Client: My target is an SCP2 domain-containing protein from Actinomycetota: MVKKIKYLSDEWIEKLNSVAQSHKGLSEATNDIELVIEYRVIGETIIAWQIKINKGDIDISFRGDSEPDVWFETNLSTAVSLFEGKINPLTAIIEGTMDIGGDPRKLLEKSIVFEQLDNLFETIRPVTGINVR

The starting nanobody is: QVQLVESGGGLVRTGGSLRLSCAASGSSSSFFLFKWYRQAPGLQREWIATILTPELIGYASSVEGRFTGSRENEETVYLYLNNLEPEDTAVYYCEVYDSKERRRYWGQGTQVTVSS

This is the structural model for those sequences.
């Protein structure tokens, strides 16, 4: 029985980063892009993590000193639903369950990037546990 | 600092139409995220539309199919109010988020009154 990795844990971020660095679709979609995307999950504490894109090179980590170009902010329930593919991130922004900020044009005009990010999350989903301790 | 100008409200008969506009001005490098709200007498302010890009526009179920948002450019959005009913009577507000300043601004509101 394979033990699942807790969503938003250190191990989860390390695993997602490993998968992202070998993800050819995302690398190709971002070949001409320099972008720092930040995700903020608001609960008892704030968990902030980033996808750093440097012309096809992807680095995923918890927030350090890098200023994001674009950021998304949700509560935990919404973050889980987005991760599980149960709601569309654009719909969540439109309906107000996800806030967006920074310079959203840098990402919103890149539909292929959205597709490849969704694919990335889909790849890690089977090994991710939501309520794992 | 962003200045926000709303216009287009008025008195119309049931079944009539109006076009509301919202124009933001300020720092030229800002991305503006626009939302429309309304507040009927004695009620809480109600979200009715979000205009993210010219192609990405969302509506509350209460107005979907009758109201249409559009984005003319980075600084100007419209809300087309069609098939108006007396229950659409409210003050309509535009909210803009200025991504450069990281601040939200509200318009003064524009009154829409729908008569029988």
């Amino acid at each position: 029985m394979v033990k699942k990795i807790k969503y938003l844990s250190d191990e989860w971020i390390e695993k997602l980063n490993s998968v992202a660095q070998s993800h050819k679709g995302l690398s190709e979609a971002t070949n001409d892009i320099e972008l720092v995307i930040e995700y903020r999950v608001i609960g008892e504490t704030i968990i902030a993590w980033q996808i750093k894109i440097n012309k096809g090179d992807i680095d995923i980590s918890f927030r350090g000193d890098s200023e994001p170009d674009v950021w998304f902010e949700t509560n935990l329930s919404t973050a889980v639903s987005l991760f599980e593919g149960k709601i569309n991130p654009l719909t969540a922004i439109i309906e107000g369950t996800m806030d967006i900020g920074g310079d959203p044009r840098k990402l919103l005009e890149k539909s292929i990037v959205f597709e490849q990010l969704d694919n990335l999350f889909e790849t890690i989903r089977p090994v991710t546990g939501i309520n794992v301790r | 600092q962003v200045q926000l100008v709303e216009s287009g409200g008025g008195l119309v008969r049931t079944g009539g139409s109006l076009r509301l506009s919202c124009a933001a001005s300020g720092s030229s490098s800002s991305f503006f995220l626009f939302k429309w709200y309304r507040q009927a007498p004695g009620l809480q302010r109600e979200w009715i539309a979000t205009i993210l890009t010219p192609e990405l526009i969302g509506y509350a179920s209460s107005v979907e199919g009758r109201f249409t948002g559009s984005r003319e450019n980075e600084e100007t959005v419209y809300l087309y109010l069609n098939n108006l009913e007396p229950e659409d009577t409210a003050v309509y507000y535009c909210e803009v988020y200025d991504s450069k300043e990281r601040r939200r601004y509200w318009g003064q509101g524009t009154q829409v009154t729908v008569s029988s």

How does it sit?

Consultant: Every structure and outcome here is computed, with nothing measured in a lab. In the binder's CDR2, T50, L52 and L56 cover a hydrophobic patch on the target's helices: L90, I93, I94 and L108. In CDR1, F31 rests against target P104 and R105. In CDR3, Y97 lies on target G101, while S99 hydrogen-bonds to the backbone of target G102.

Client: What does T50→Y + G58→W do in CDR2?

Consultant: It is predicted to be very harmful. Binder T50 touches target I94 and hydrogen-bonds to its backbone, while G58 grazes the same residue. The variant cannot be placed reliably, perhaps because there is no room for two large rings.

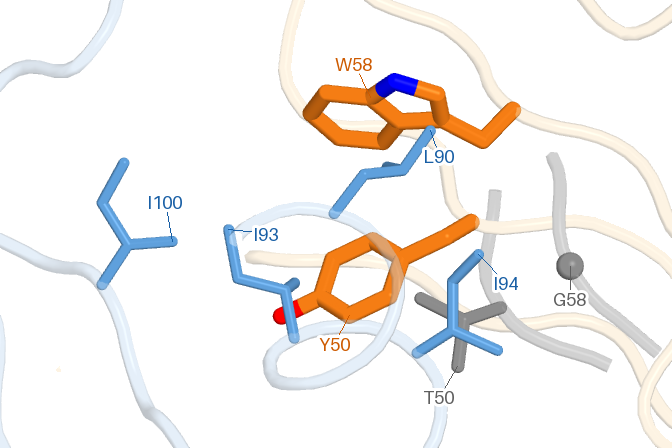
T50→Y + G58→W near target I93 and I94, with old side chains gray, new ones orange and target residues blue. The close-ups each come from a single predicted structure, whose polar contacts are dashed; the discussion ignores those that don't recur across predictions.

Client: And F31→E + S99→K, in CDR1 and CDR3?

Consultant: The calculation strongly disfavors it. The original residues engage target G102, P104 and R105, whereas the variant has no dependable pose. Charged groups may be too costly to bury there, even with an arginine nearby.

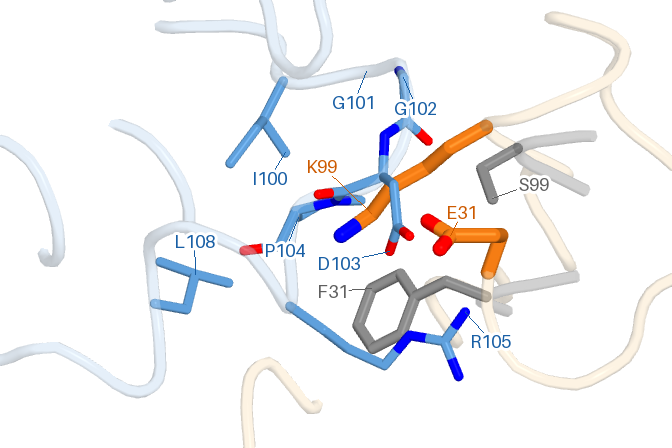
F31→E + S99→K laid onto the earlier pose, near target G102, P104 and R105.

Client: What about F31→Y + S99→T?

Consultant: The modelled interface improves greatly, making this the incumbent. Y31 keeps a ring against target P104 and R105. T99 bonds backbone to backbone with target G102 and also touches P104, plausibly helped by its extra methyl. Binder T53 replaces L52 against target L108. Neither mutation can be credited alone.

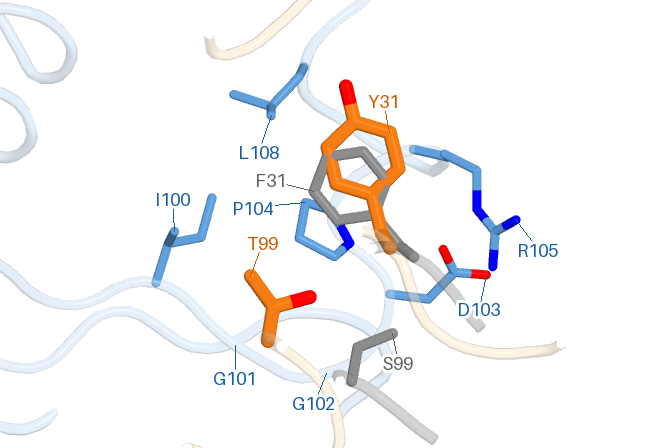
F31→Y + S99→T beside target G102, P104 and R105.

Client: How does L33→M + E55→R fare, in CDR1 and CDR2?

Consultant: It is predicted to be beneficial, and both mutations carry forward. L33 only brushes target I93 and I100, whereas flexible M33 settles against I100. R55 finds no lasting partner, but replacing glutamate probably relieves repulsion from target E109.

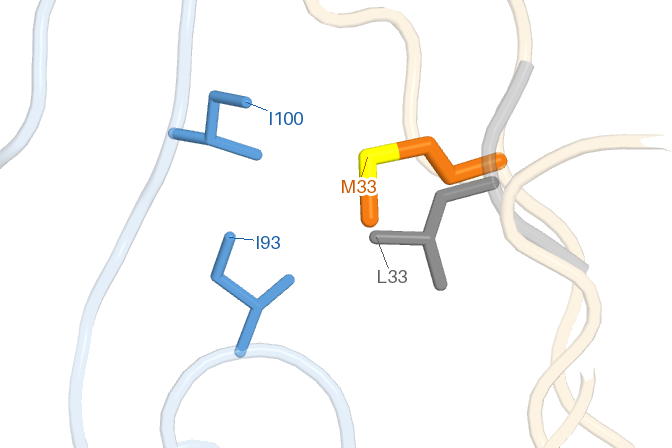
L33→M beside target I93 and I100.

Client: And L52→P + G58→Q in CDR2?

Consultant: That is expected to hurt badly. L52 covers target I93 and I94, but proline merely skims target L108 and may distort the loop. Q58 gains contact with target L90 and I94, apparently without compensating.

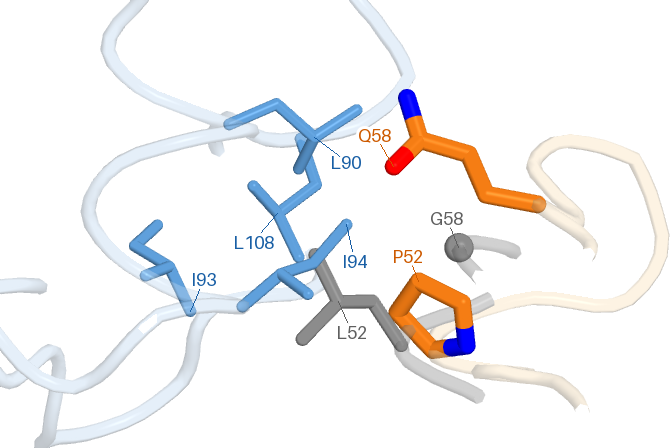
L52→P + G58→Q among target L90, I93, I94 and L108.

Client: What happens with the reversions Y31→F + T99→S?

Consultant: The modelled interface deteriorates sharply. F31 still meets target P104 and R105, and adds L108. S99 keeps target P104 but loses G101 and the hydrogen bonds to G102. The salt bridge from binder E74 to target R105 also disappears.

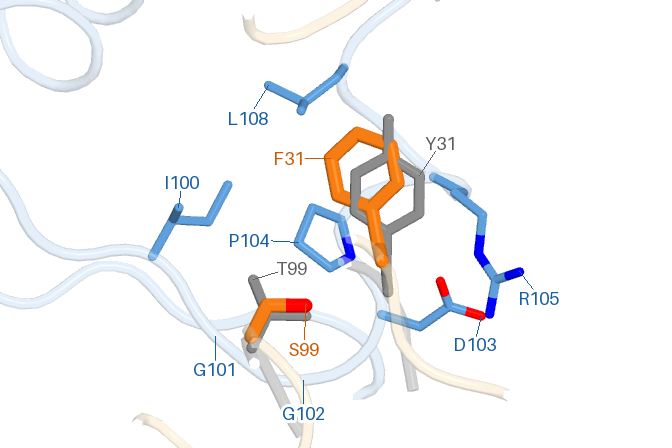
Y31→F + T99→S near target G101, G102, P104 and R105.

Client: What of T50→W + Y97→V, in CDR2 and CDR3?

Consultant: It is predicted to be highly deleterious. T50 and Y97 hydrogen-bond to the target backbone at I94 and I100 respectively, and no credible pose emerges once they are replaced. Tryptophan may be too bulky, and valine's side chain cannot hydrogen-bond.

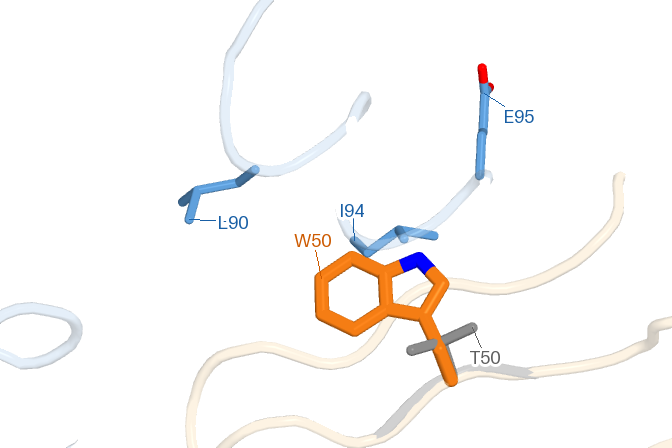
T50→W laid onto the earlier pose, near target L90, I94 and E95.

Client: And Y31→F + L52→I?

Consultant: It is disfavored by the calculation. The pose shifts: F31 trades its packing for a backbone hydrogen bond to target R105, and I52 hardly reaches target I93 and I94. Binder F32 moves onto target P104, R105 and L108, while M33 and Y97 lose their hold on target I100.

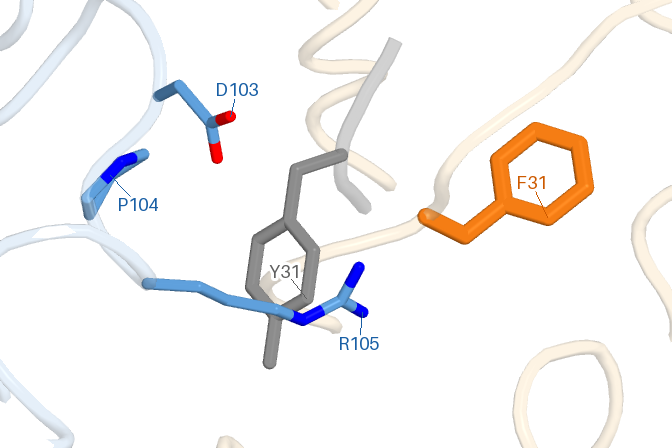
Y31→F beside target D103, P104 and R105.

Client: How about P54→N in CDR2, as P54→N + T99→S?

Consultant: That is expected to hurt. Neither residue at binder position 54 makes steady contact. S99 keeps the bonds to target G102 but loses the packing on G101, and binder R104 loses its salt bridge to target D99.

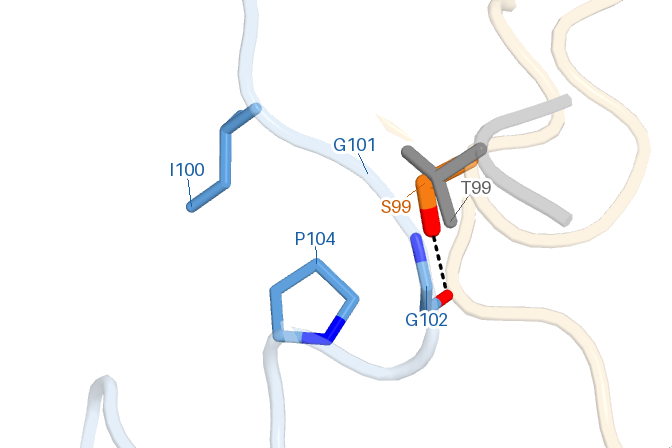
T99→S beside target G101, G102 and P104.

Client: And F32→Y + T99→S?

Consultant: This is predicted to be harmful too. Binder position 32, in CDR1, has no consistent partner with either ring. S99 again gives up target G101, suggesting that threonine's methyl matters, though serine is never introduced alone.

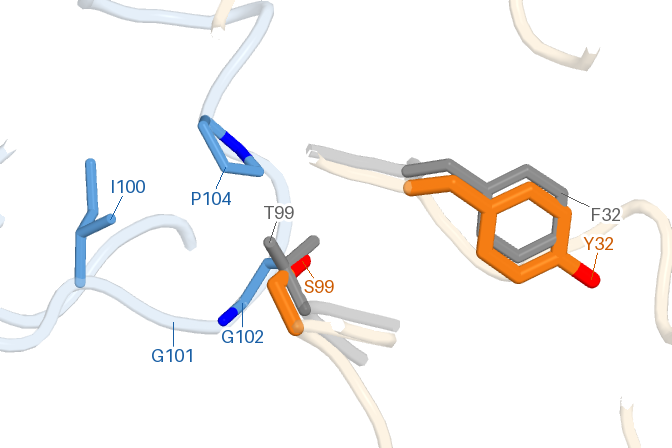
F32→Y + T99→S with target G101, G102 and P104.

Client: What does Y31→L + Y97→L do?

Consultant: The modelled interface deteriorates markedly. L31 makes a backbone hydrogen bond to target R105 but lacks the ring's packing, and L97 loses the bond to target I100. Binder R102's salt bridge to target D99 also goes. Hydrophobicity alone seems insufficient for this pair.

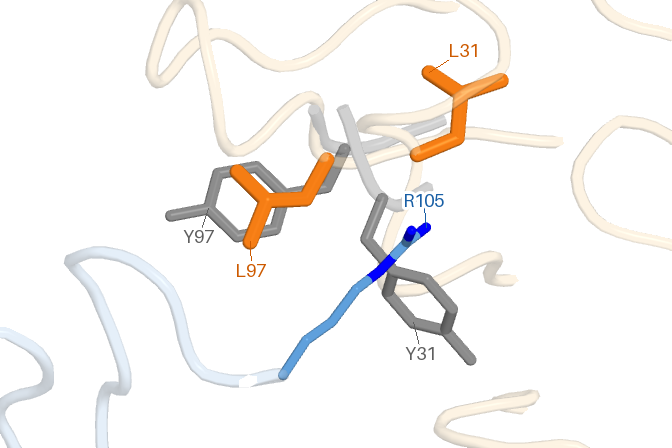
Y31→L + Y97→L with target R105, the old binder laid onto the new pose.

Client: And S29→T + Y31→I in CDR1?

Consultant: It is strongly disfavored by the calculation. T29 loses serine's faint contact with target R105, while I31 swaps packing for a backbone hydrogen bond to that arginine. The pose shifts, costing contacts with target L90, I100 and L108. A flat ring at binder position 31 may help set the orientation.

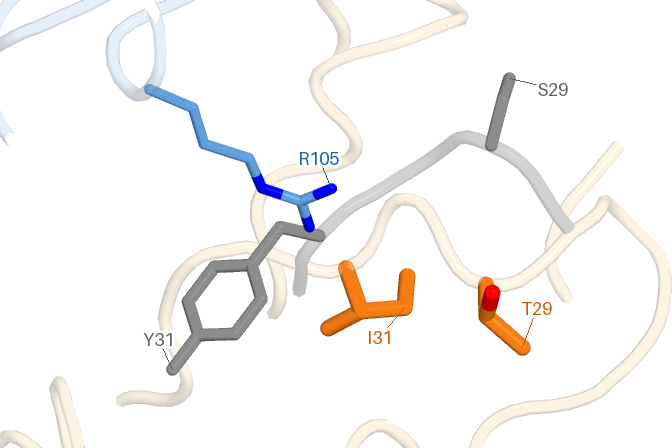
S29→T + Y31→I with target R105, the old binder laid onto the new pose.

Client: What about L52→I + L56→I in CDR2?

Consultant: It is predicted to be helpful and becomes the incumbent. I52 stays on target I93 and I94, while I56 keeps target L90 and L108 and adds I94. Isoleucine's branching may fit this patch more closely. Since L52→I also appears in a disfavored variant, the accompanying mutation seems to matter.

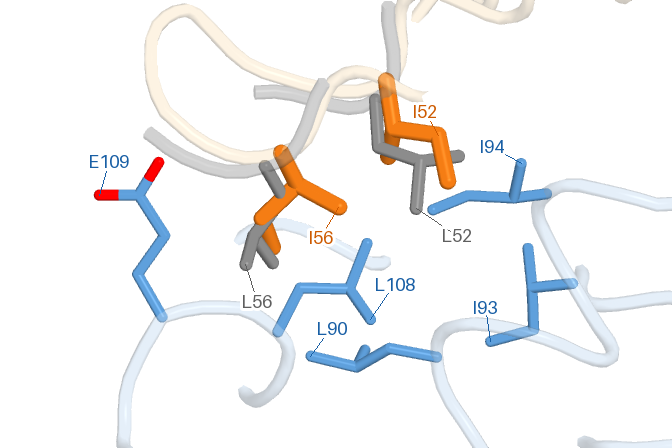
L52→I + L56→I against target L90, I93, I94 and L108.

Client: And T53→V + Y97→F, in CDR2 and CDR3?

Consultant: That is expected to hurt severely. In the incumbent, T53 hydrogen-bonds to target E109 and Y97 to the backbone of target I100. The variant has no trustworthy pose. Both mutations roughly preserve shape while removing a hydroxyl, so at least one of those bonds probably matters.

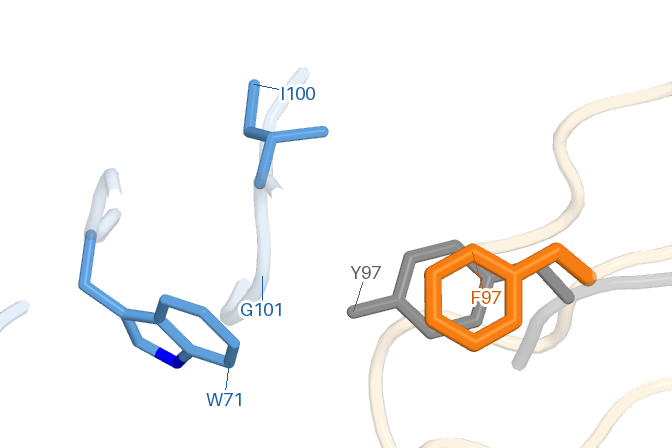
Y97→F near target W71, I100 and G101.

Client: How does S29→L + Y97→K fare?

Consultant: It is predicted to be deleterious. L29 loses the glancing contact with target R105. K97 keeps the bond to target I100 and forms a salt bridge with target D99, but binder R104 loses its own. These contacts do not clearly explain the decline.

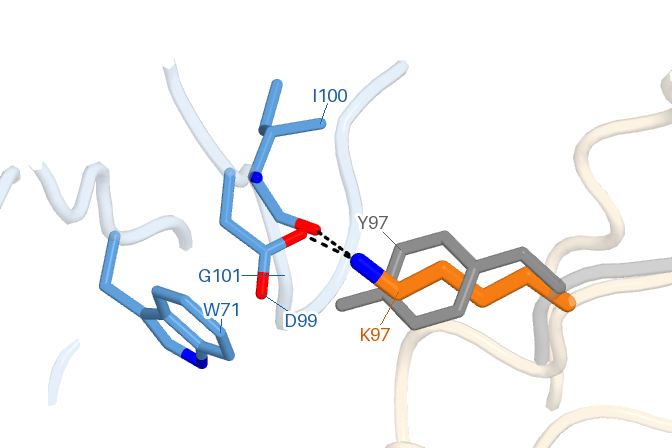
Y97→K near target W71, D99 and I100.

Client: And Y31→Q + Y97→Q?

Consultant: The modelled interface deteriorates greatly. Q31 lies against target D103 instead of P104 and R105, and Q97 scarcely reaches target I100. Binder I52 also slips off target I94. Polar groups without the rings appear to be poor substitutes.

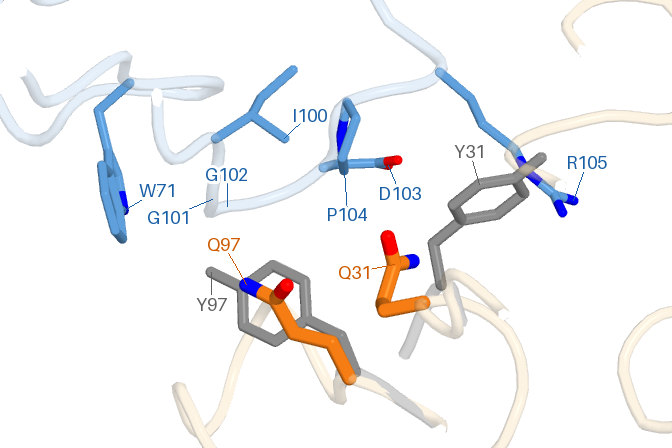
Y31→Q + Y97→Q near target I100, D103, P104 and R105.

Client: Which design comes out best overall?

Consultant: The one carrying F31→Y + L33→M + L52→I + E55→R + L56→I + S99→T. The calculation strongly favors it over the start and models its interface with confidence. Its sequence is: QVQLVESGGGLVRTGGSLRLSCAASGSSSSYFMFKWYRQAPGLQREWIATIITPRIIGYASSVEGRFTGSRENEETVYLYLNNLEPEDTAVYYCEVYDTKERRRYWGQGTQVTVSS

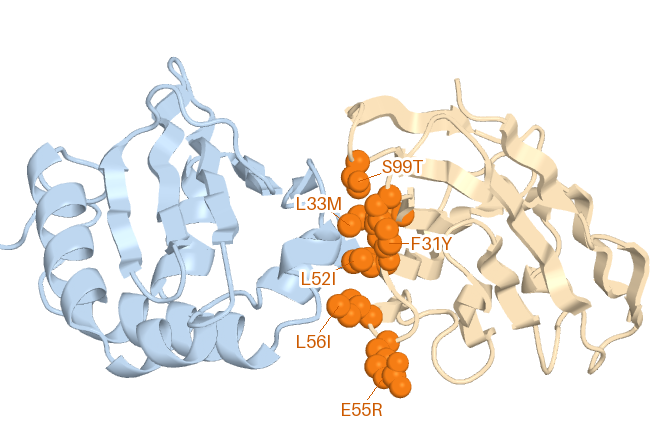
The final complex, with the target pale blue, the binder pale orange and mutated side chains as orange spheres.

Client: So what does this target want from a binder?

Consultant: The predictions favor branched hydrophobic side chains at binder positions 52 and 56 over target L90, I93, I94 and L108, with a small T50 bonding to the backbone of target I94. They favor tyrosine at 31 against target P104 and R105, and methionine at 33 on target I100.

The target backbone from I100 to G102 appears to want hydrogen-bond partners, supplied by binder Y97 and T99. Around this core, binder T53 bonds to target E109, E74 pairs with target R105, and R102 and R104 pair with target D99.

The predictions argue against large rings at binder position 50, proline at 52, an acid at 55, replacing either tyrosine at 31 or 97, and trimming T99 to serine. Because the mutations come in pairs, each single-position preference remains an inference.